Engineer: The target is bacteriohemerythrin: MSLIKWTPEEFGTGIEQHDEEHKHLFGLLNGLHASVGTGERASIARSLDGLIAFVAQHFASEEENMRQVGYAALDQHLLEHNKLVKTCINLQQQFHAGQAVITEETTAFLRDWLKQHIPHIDRKYGPALSTLQP

The starting binder is a nanobody, numbered sequentially along its chain: QVQLVESGGGLVQPGGSLRLSCAASGFKFRGYDINWYRQVPGQGLEWVTSINTQGFVIYADSVKGRFTVSRDNPKSTVSLQMNSLKPEDTGVYYCMAFSFSDFDFGHWGQGTQVTVSS

In silico complex, binder last:
Amino acid sequence: MSLIKWTPEEFGTGIEQHDEEHKHLFGLLNGLHASVGTGERASIARSLDGLIAFVAQHFASEEENMRQVGYAALDQHLLEHNKLVKTCINLQQQFHAGQAVITEETTAFLRDWLKQHIPHIDRKYGPALSTLQP
Amino acid sequence: QVQLVESGGGLVQPGGSLRLSCAASGFKFRGYDINWYRQVPGQGLEWVTSINTQGFVIYADSVKGRFTVSRDNPKSTVSLQMNSLKPEDTGVYYCMAFSFSDFDFGHWGQGTQVTVSS
């Protein structure tokens, strides 16, 4: 059973690029969650590192589009992204140092963050970013 | 048994090109998202590109315009064409697959070495 599932009703932003990035992010989170269930440290490490690498690129993609259109709430959106990135990098560093474990509580935190951020923060950029779509 | 095998790596000069291939077996390939990651020497794992089941592609900014990913569902392969290579592209390249429809996540290949050096 997937930890999180993308649907247009809950998560659609109206921006095809970012909707596809969100779907991919959900796949990576479900993959990390599955790796936690195996208990294999090497599998968890790969899944965690892969997820964090994509999150950084996804946020940069959204931020660049918001900058291109002069999105009024860009600075507030950046604060949300920076906070999660800092949390993820700290967790990653602690995990590789043997000072933290990745658990189902960890993946539930990331799921809950996405379930709040995408519908309530990302979706707001839809009208502004639609001017970049063909 | 699920397997992903990368090939096509090698030594190339800056500005050169390489074509990597990821051959899959043991699963219904067309139902899987396929990803390329690279392990950079002395650094962490970096995401490179992904191609979903419908062929939609997303790229890391650092490779956009230089790399092209494509999939061949009948042959169960994904190709990564890498042009205008830079020393920063040096690393071990892994393909990885997951499927929402089959609830099957986190299959990684063994990796293929790409070295970009004068």

All structures and binding outcomes here are predictions, with no affinity measurements behind them.

What does F105D, in the binder's CDR3, do?

Analyst: It ranks about level with the starting design, which remains the baseline. Phe105 rests against the target's Asn30 and Gly31. Aspartate instead meets Ser35 and hydrogen-bonds to Ser43, with a backbone hydrogen bond to Ser47, while binder Phe100 loses target Phe26. The polar gains may offset the lost packing.

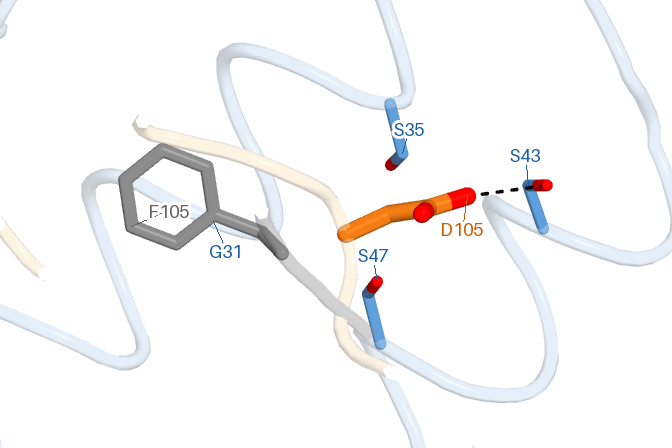
F105D near target Gly31, Ser35, Ser43 and Ser47, with the old binder laid onto the new pose, the old side chain gray, the new one orange and target residues blue. Dashes in these pictures mark polar contacts in a single prediction; the text follows the consensus of the predictions, so the two can differ.

Engineer: And F56R, in CDR2?

Analyst: Predicted binding is essentially unchanged, so Phe56 stays. Its ring lies against the target's Glu16 and Glu20. Arginine gives up Glu16 but packs against Glu20 and forms a salt bridge with it, apparently an even trade.

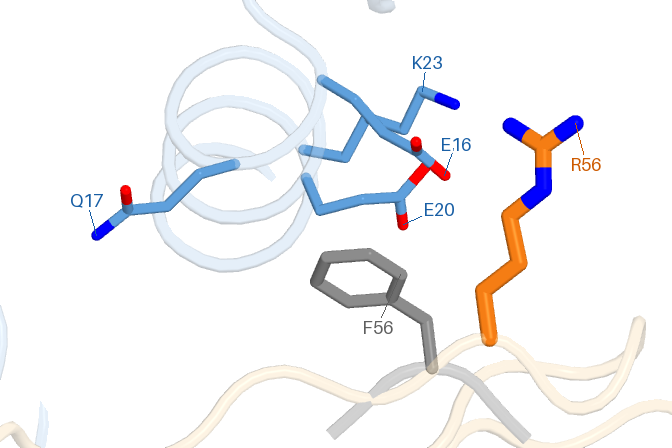
F56R with target Glu16, Gln17, Glu20 and Lys23.

Engineer: What about N35Y, in CDR1?

Analyst: The modelled interface deteriorates sharply. Asn35 hydrogen-bonds to the target's His24, and with tyrosine the binder cannot be placed reliably. The ring is probably too large for the space, though no dependable contacts confirm that.

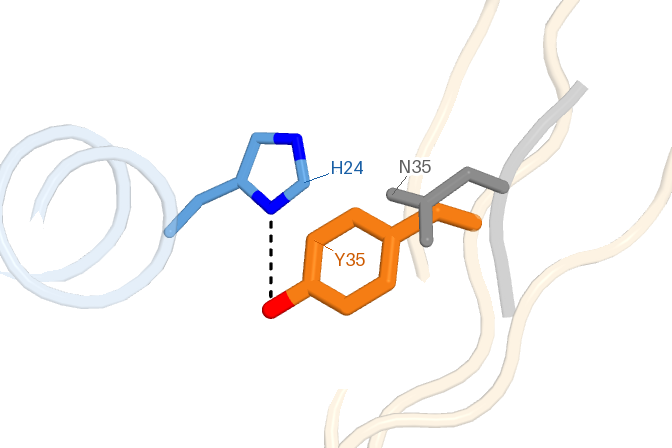
N35Y with target His24.

Engineer: How does S50H, in CDR2, fare?

Analyst: It ranks lower. Serine and histidine both touch the target's His24 and hydrogen-bond to it, so the contacts don't explain the drop. The larger side chain may fit less comfortably.

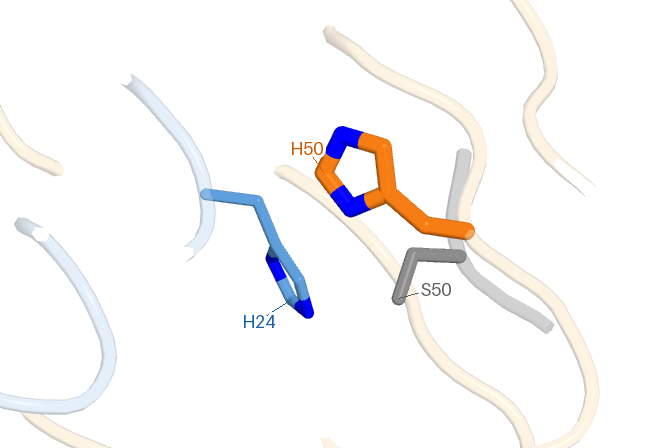
S50H with target His24.

Engineer: What happens with N52F, in the same loop?

Analyst: It is predicted to diminish binding greatly. Asn52 hydrogen-bonds to the target's Glu20, whereas the variant has no trustworthy docked arrangement. A bulky, nonpolar ring plausibly suits this spot beside a carboxylate poorly.

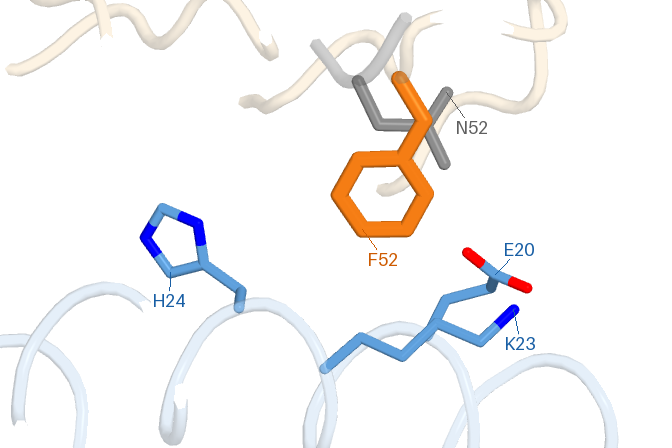
N52F with target Glu20, Lys23 and His24.

Engineer: Back at position 50, what about S50D?

Analyst: The modelled interface deteriorates. Aspartate still touches the target's His24 but loses serine's hydrogen bond. A hydroxyl can donate or accept such a bond, while a carboxylate only accepts and is costly to bury, which may matter here.

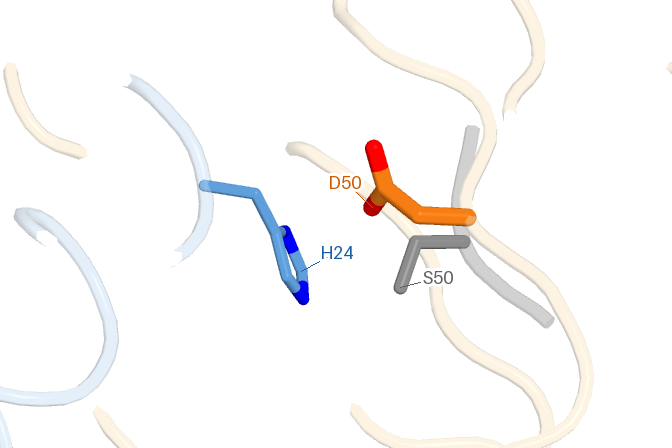
S50D with target His24.

Engineer: And S50R?

Analyst: That variant ranks far lower. Where serine bonded to the target's His24, arginine leaves the binder's placement uncertain. Together with histidine and aspartate, this suggests that the position needs something small and neutral.

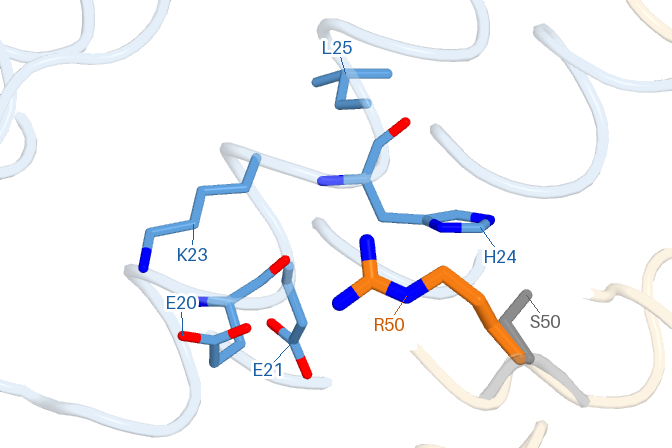
S50R laid onto the earlier design's pose, with target Glu20, Glu21, Lys23, His24 and Leu25.

Engineer: What does N52G do?

Analyst: The ranking hardly moves, and the baseline keeps asparagine. Glycine drops the hydrogen bond to the target's Glu20 and makes no lasting contact. That bond therefore seems dispensable, and phenylalanine's trouble more likely came from its bulk.

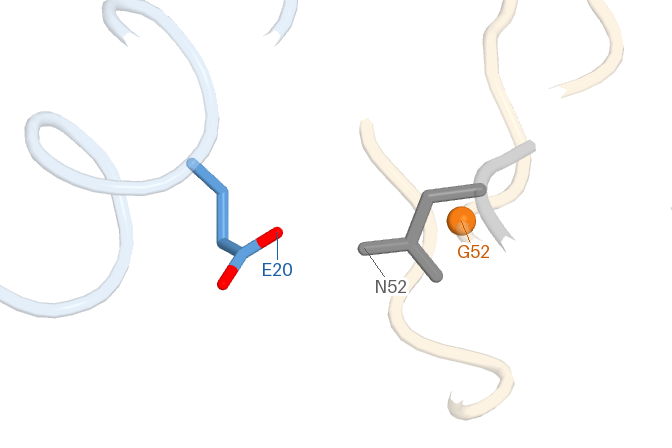
N52G with target Glu20.

Engineer: How about Y59S, also in CDR2?

Analyst: The modelled interface improves, and this variant becomes the baseline. Neither tyrosine nor serine keeps in contact with the target, so the contacts offer no explanation. An indirect effect on the neighbouring binder residues Ile58 and Ala60 is possible.

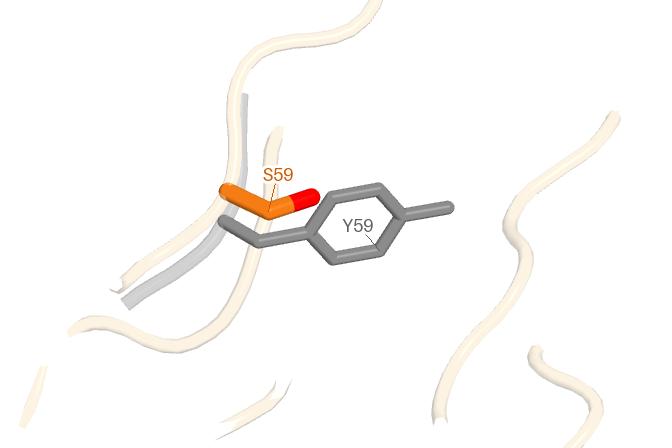
Y59S, with no target residue close enough to draw.

Engineer: With Ser59 in place, what does N52E do?

Analyst: It is predicted to diminish binding severely. The hydrogen bond to the target's Glu20 gives way to a negative charge close to that same carboxylate. Since glycine is tolerated, repulsion and added size are likelier causes than the missing bond.

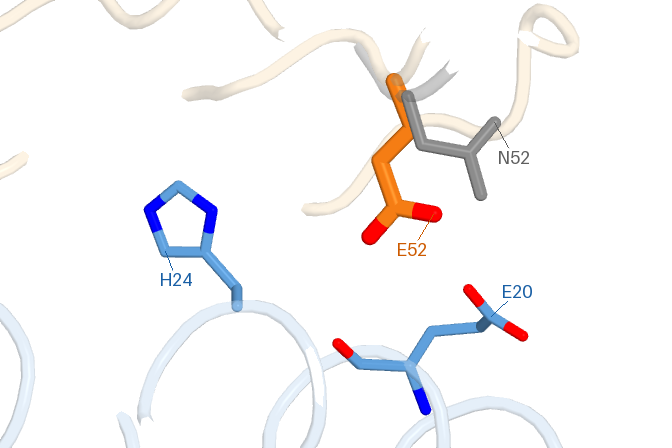
N52E with target Glu20 and His24.

Engineer: What about I58V, in CDR2?

Analyst: It ranks much lower. Ile58 nestles against the target's Glu21, His24 and Phe54, but valine reaches only Glu21. Although the replacement removes just one carbon, that carbon appears necessary to reach the histidine and phenylalanine rings.

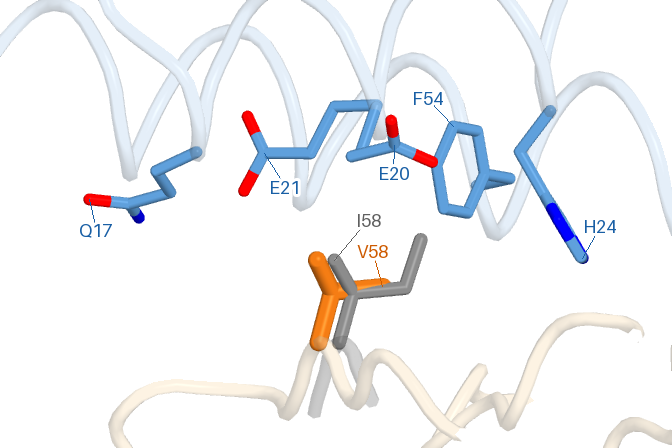
I58V with target Gln17, Glu20, Glu21, His24 and Phe54.

Engineer: And F56N?

Analyst: Here the modelled interface deteriorates. Phenylalanine covers the target's Glu16 and Glu20, while asparagine only grazes Glu20. Given that arginine holds level, the position seems to need a side chain large enough to lie along these glutamates, aromatic or not.

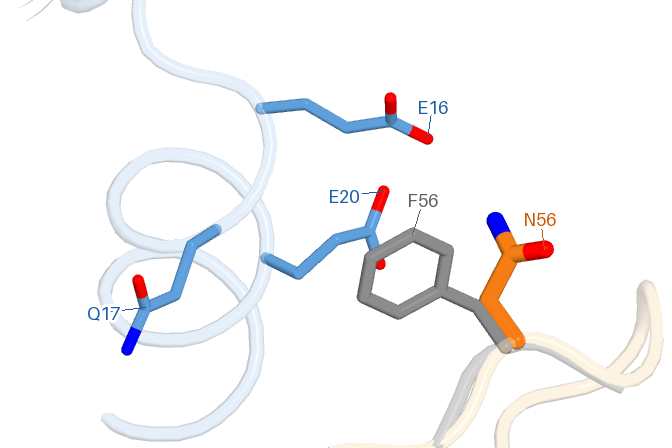
F56N with target Glu16, Gln17 and Glu20.

Engineer: What comes of D104E, in CDR3?

Analyst: It is predicted to boost binding, and joins Y59S in the baseline. Asp104 has no persistent target contact, and the longer glutamate merely brushes the target's Gly31. Elsewhere, binder Tyr37 gains target Ala53, binder Asp61 gains target Ser61, and binder Phe105 moves from target Asn30 and Gly31 to Ser43. The benefit may come from this resettling more than from the glutamate's own contact.

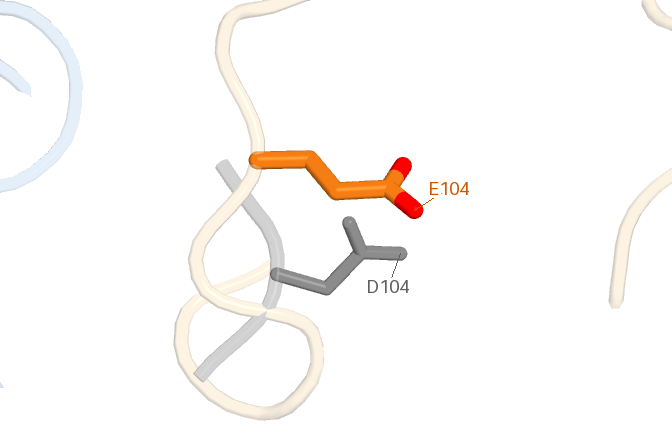
D104E, with no target residue near enough to be shown.

Engineer: How does D33L, in CDR1, compare?

Analyst: It ranks lower than that baseline. Asp33 lightly touches the target's His24. With leucine, the binder sits differently and this residue skims the target's Ile89 and Gln93 instead. Aspartate may help favor the original orientation, though such faint contacts say little about why.

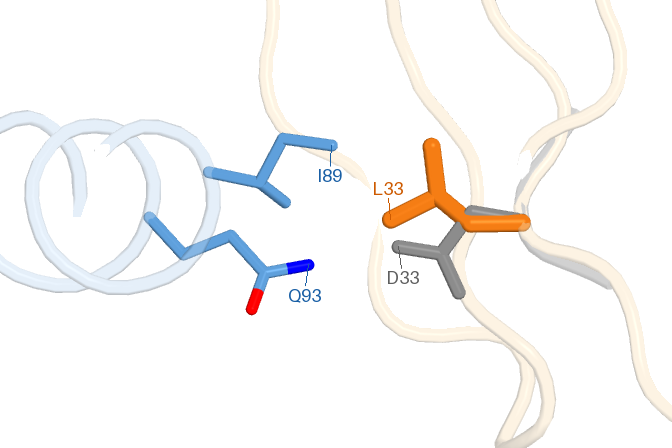
D33L with target Ile89 and Gln93, the old binder laid onto the new pose.

Engineer: What about F105P, in CDR3?

Analyst: The modelled interface improves greatly, and proline enters the baseline. Phenylalanine leaned on the target's Ser43, whereas proline fits against Ala34, Ser35 and Thr38. Binder Asp61 loses target Ser61 along the way. Proline's compact ring probably matches this helical patch, and its restricted backbone may steady the loop.

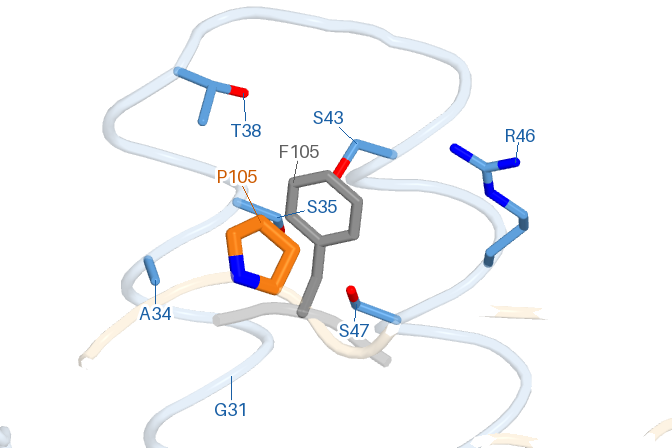
F105P with target Gly31, Ala34, Ser35, Thr38, Ser43, Arg46 and Ser47.

Engineer: And P105V?

Analyst: That replacement is predicted to diminish binding, so proline stays. Valine holds the target's Ala34 and Ser35 but misses Thr38, while binder Phe100 picks up target Lys23. Being small and nonpolar seems insufficient to match proline, whose shape or rigidity may make the difference.

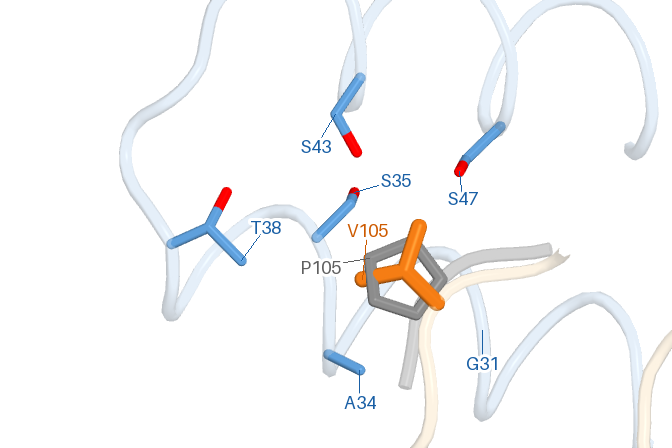
P105V with target Gly31, Ala34, Ser35, Thr38, Ser43 and Ser47.

Engineer: What does I58V do on this baseline?

Analyst: It again ranks far lower. Valine keeps the target's Glu21 and loses His24 and Phe54, and a new contact between binder Phe100 and target Lys23 does not rescue it. The altered CDR3 apparently cannot substitute for isoleucine's reach.

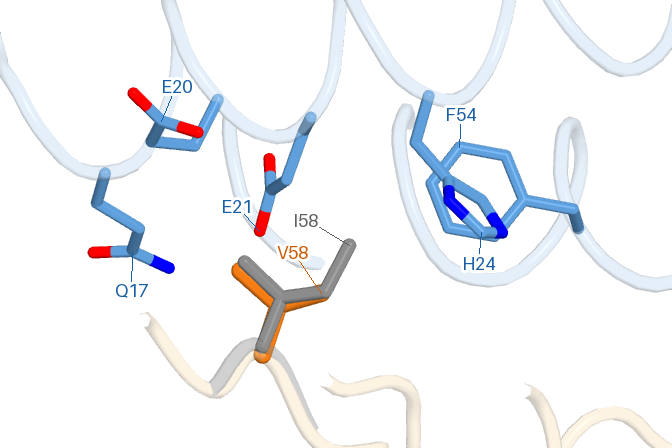
I58V beside target Gln17, Glu20, Glu21, His24 and Phe54.

Engineer: Which design is best overall?

Analyst: The one carrying Y59S, D104E and F105P. It ranks far higher than the start, and its interface is predicted with confidence.

Its sequence is: QVQLVESGGGLVQPGGSLRLSCAASGFKFRGYDINWYRQVPGQGLEWVTSINTQGFVISADSVKGRFTVSRDNPKSTVSLQMNSLKPEDTGVYYCMAFSFSDFEPGHWGQGTQVTVSS

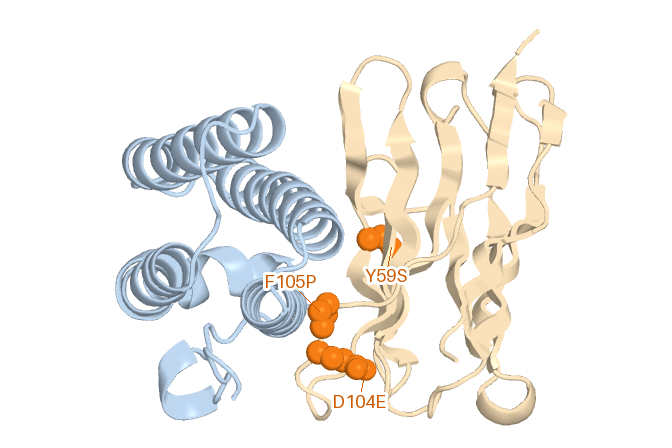
The whole final complex, with the target pale blue, the binder pale orange and the side chains from Y59S, D104E and F105P as orange spheres.

Engineer: So what does this target want from a binder?

Analyst: The predictions favor a close fit around the target's His24. The binder supplies hydrogen bonds from the small, neutral Asn35 and Ser50, and packing from Ile58 and Phe98. Beside the target's acidic Glu16 and Glu20, they favor a large side chain at binder position 56, either phenylalanine or arginine, and a small, uncharged residue at 52. In CDR3 they prefer proline at 105, against target Ala34, Ser35 and Thr38. Binder Ser59 and Glu104 seem to help indirectly.

The binder's framework residues Tyr37, Leu45, Trp47, Ala60 and Trp108 cover the target's helical stretch from Arg46 to Gln57. Binder Phe100 meets target Gly27, and binder Phe103 meets target Met1 and Ser2. No variant probes these positions or Phe98, so their preferences remain open.

In the binder, the predictions argue against bulk at 35, 50 or 52, negative charge at 50 or 52, shorter side chains at 56 or 58, and leucine at 33.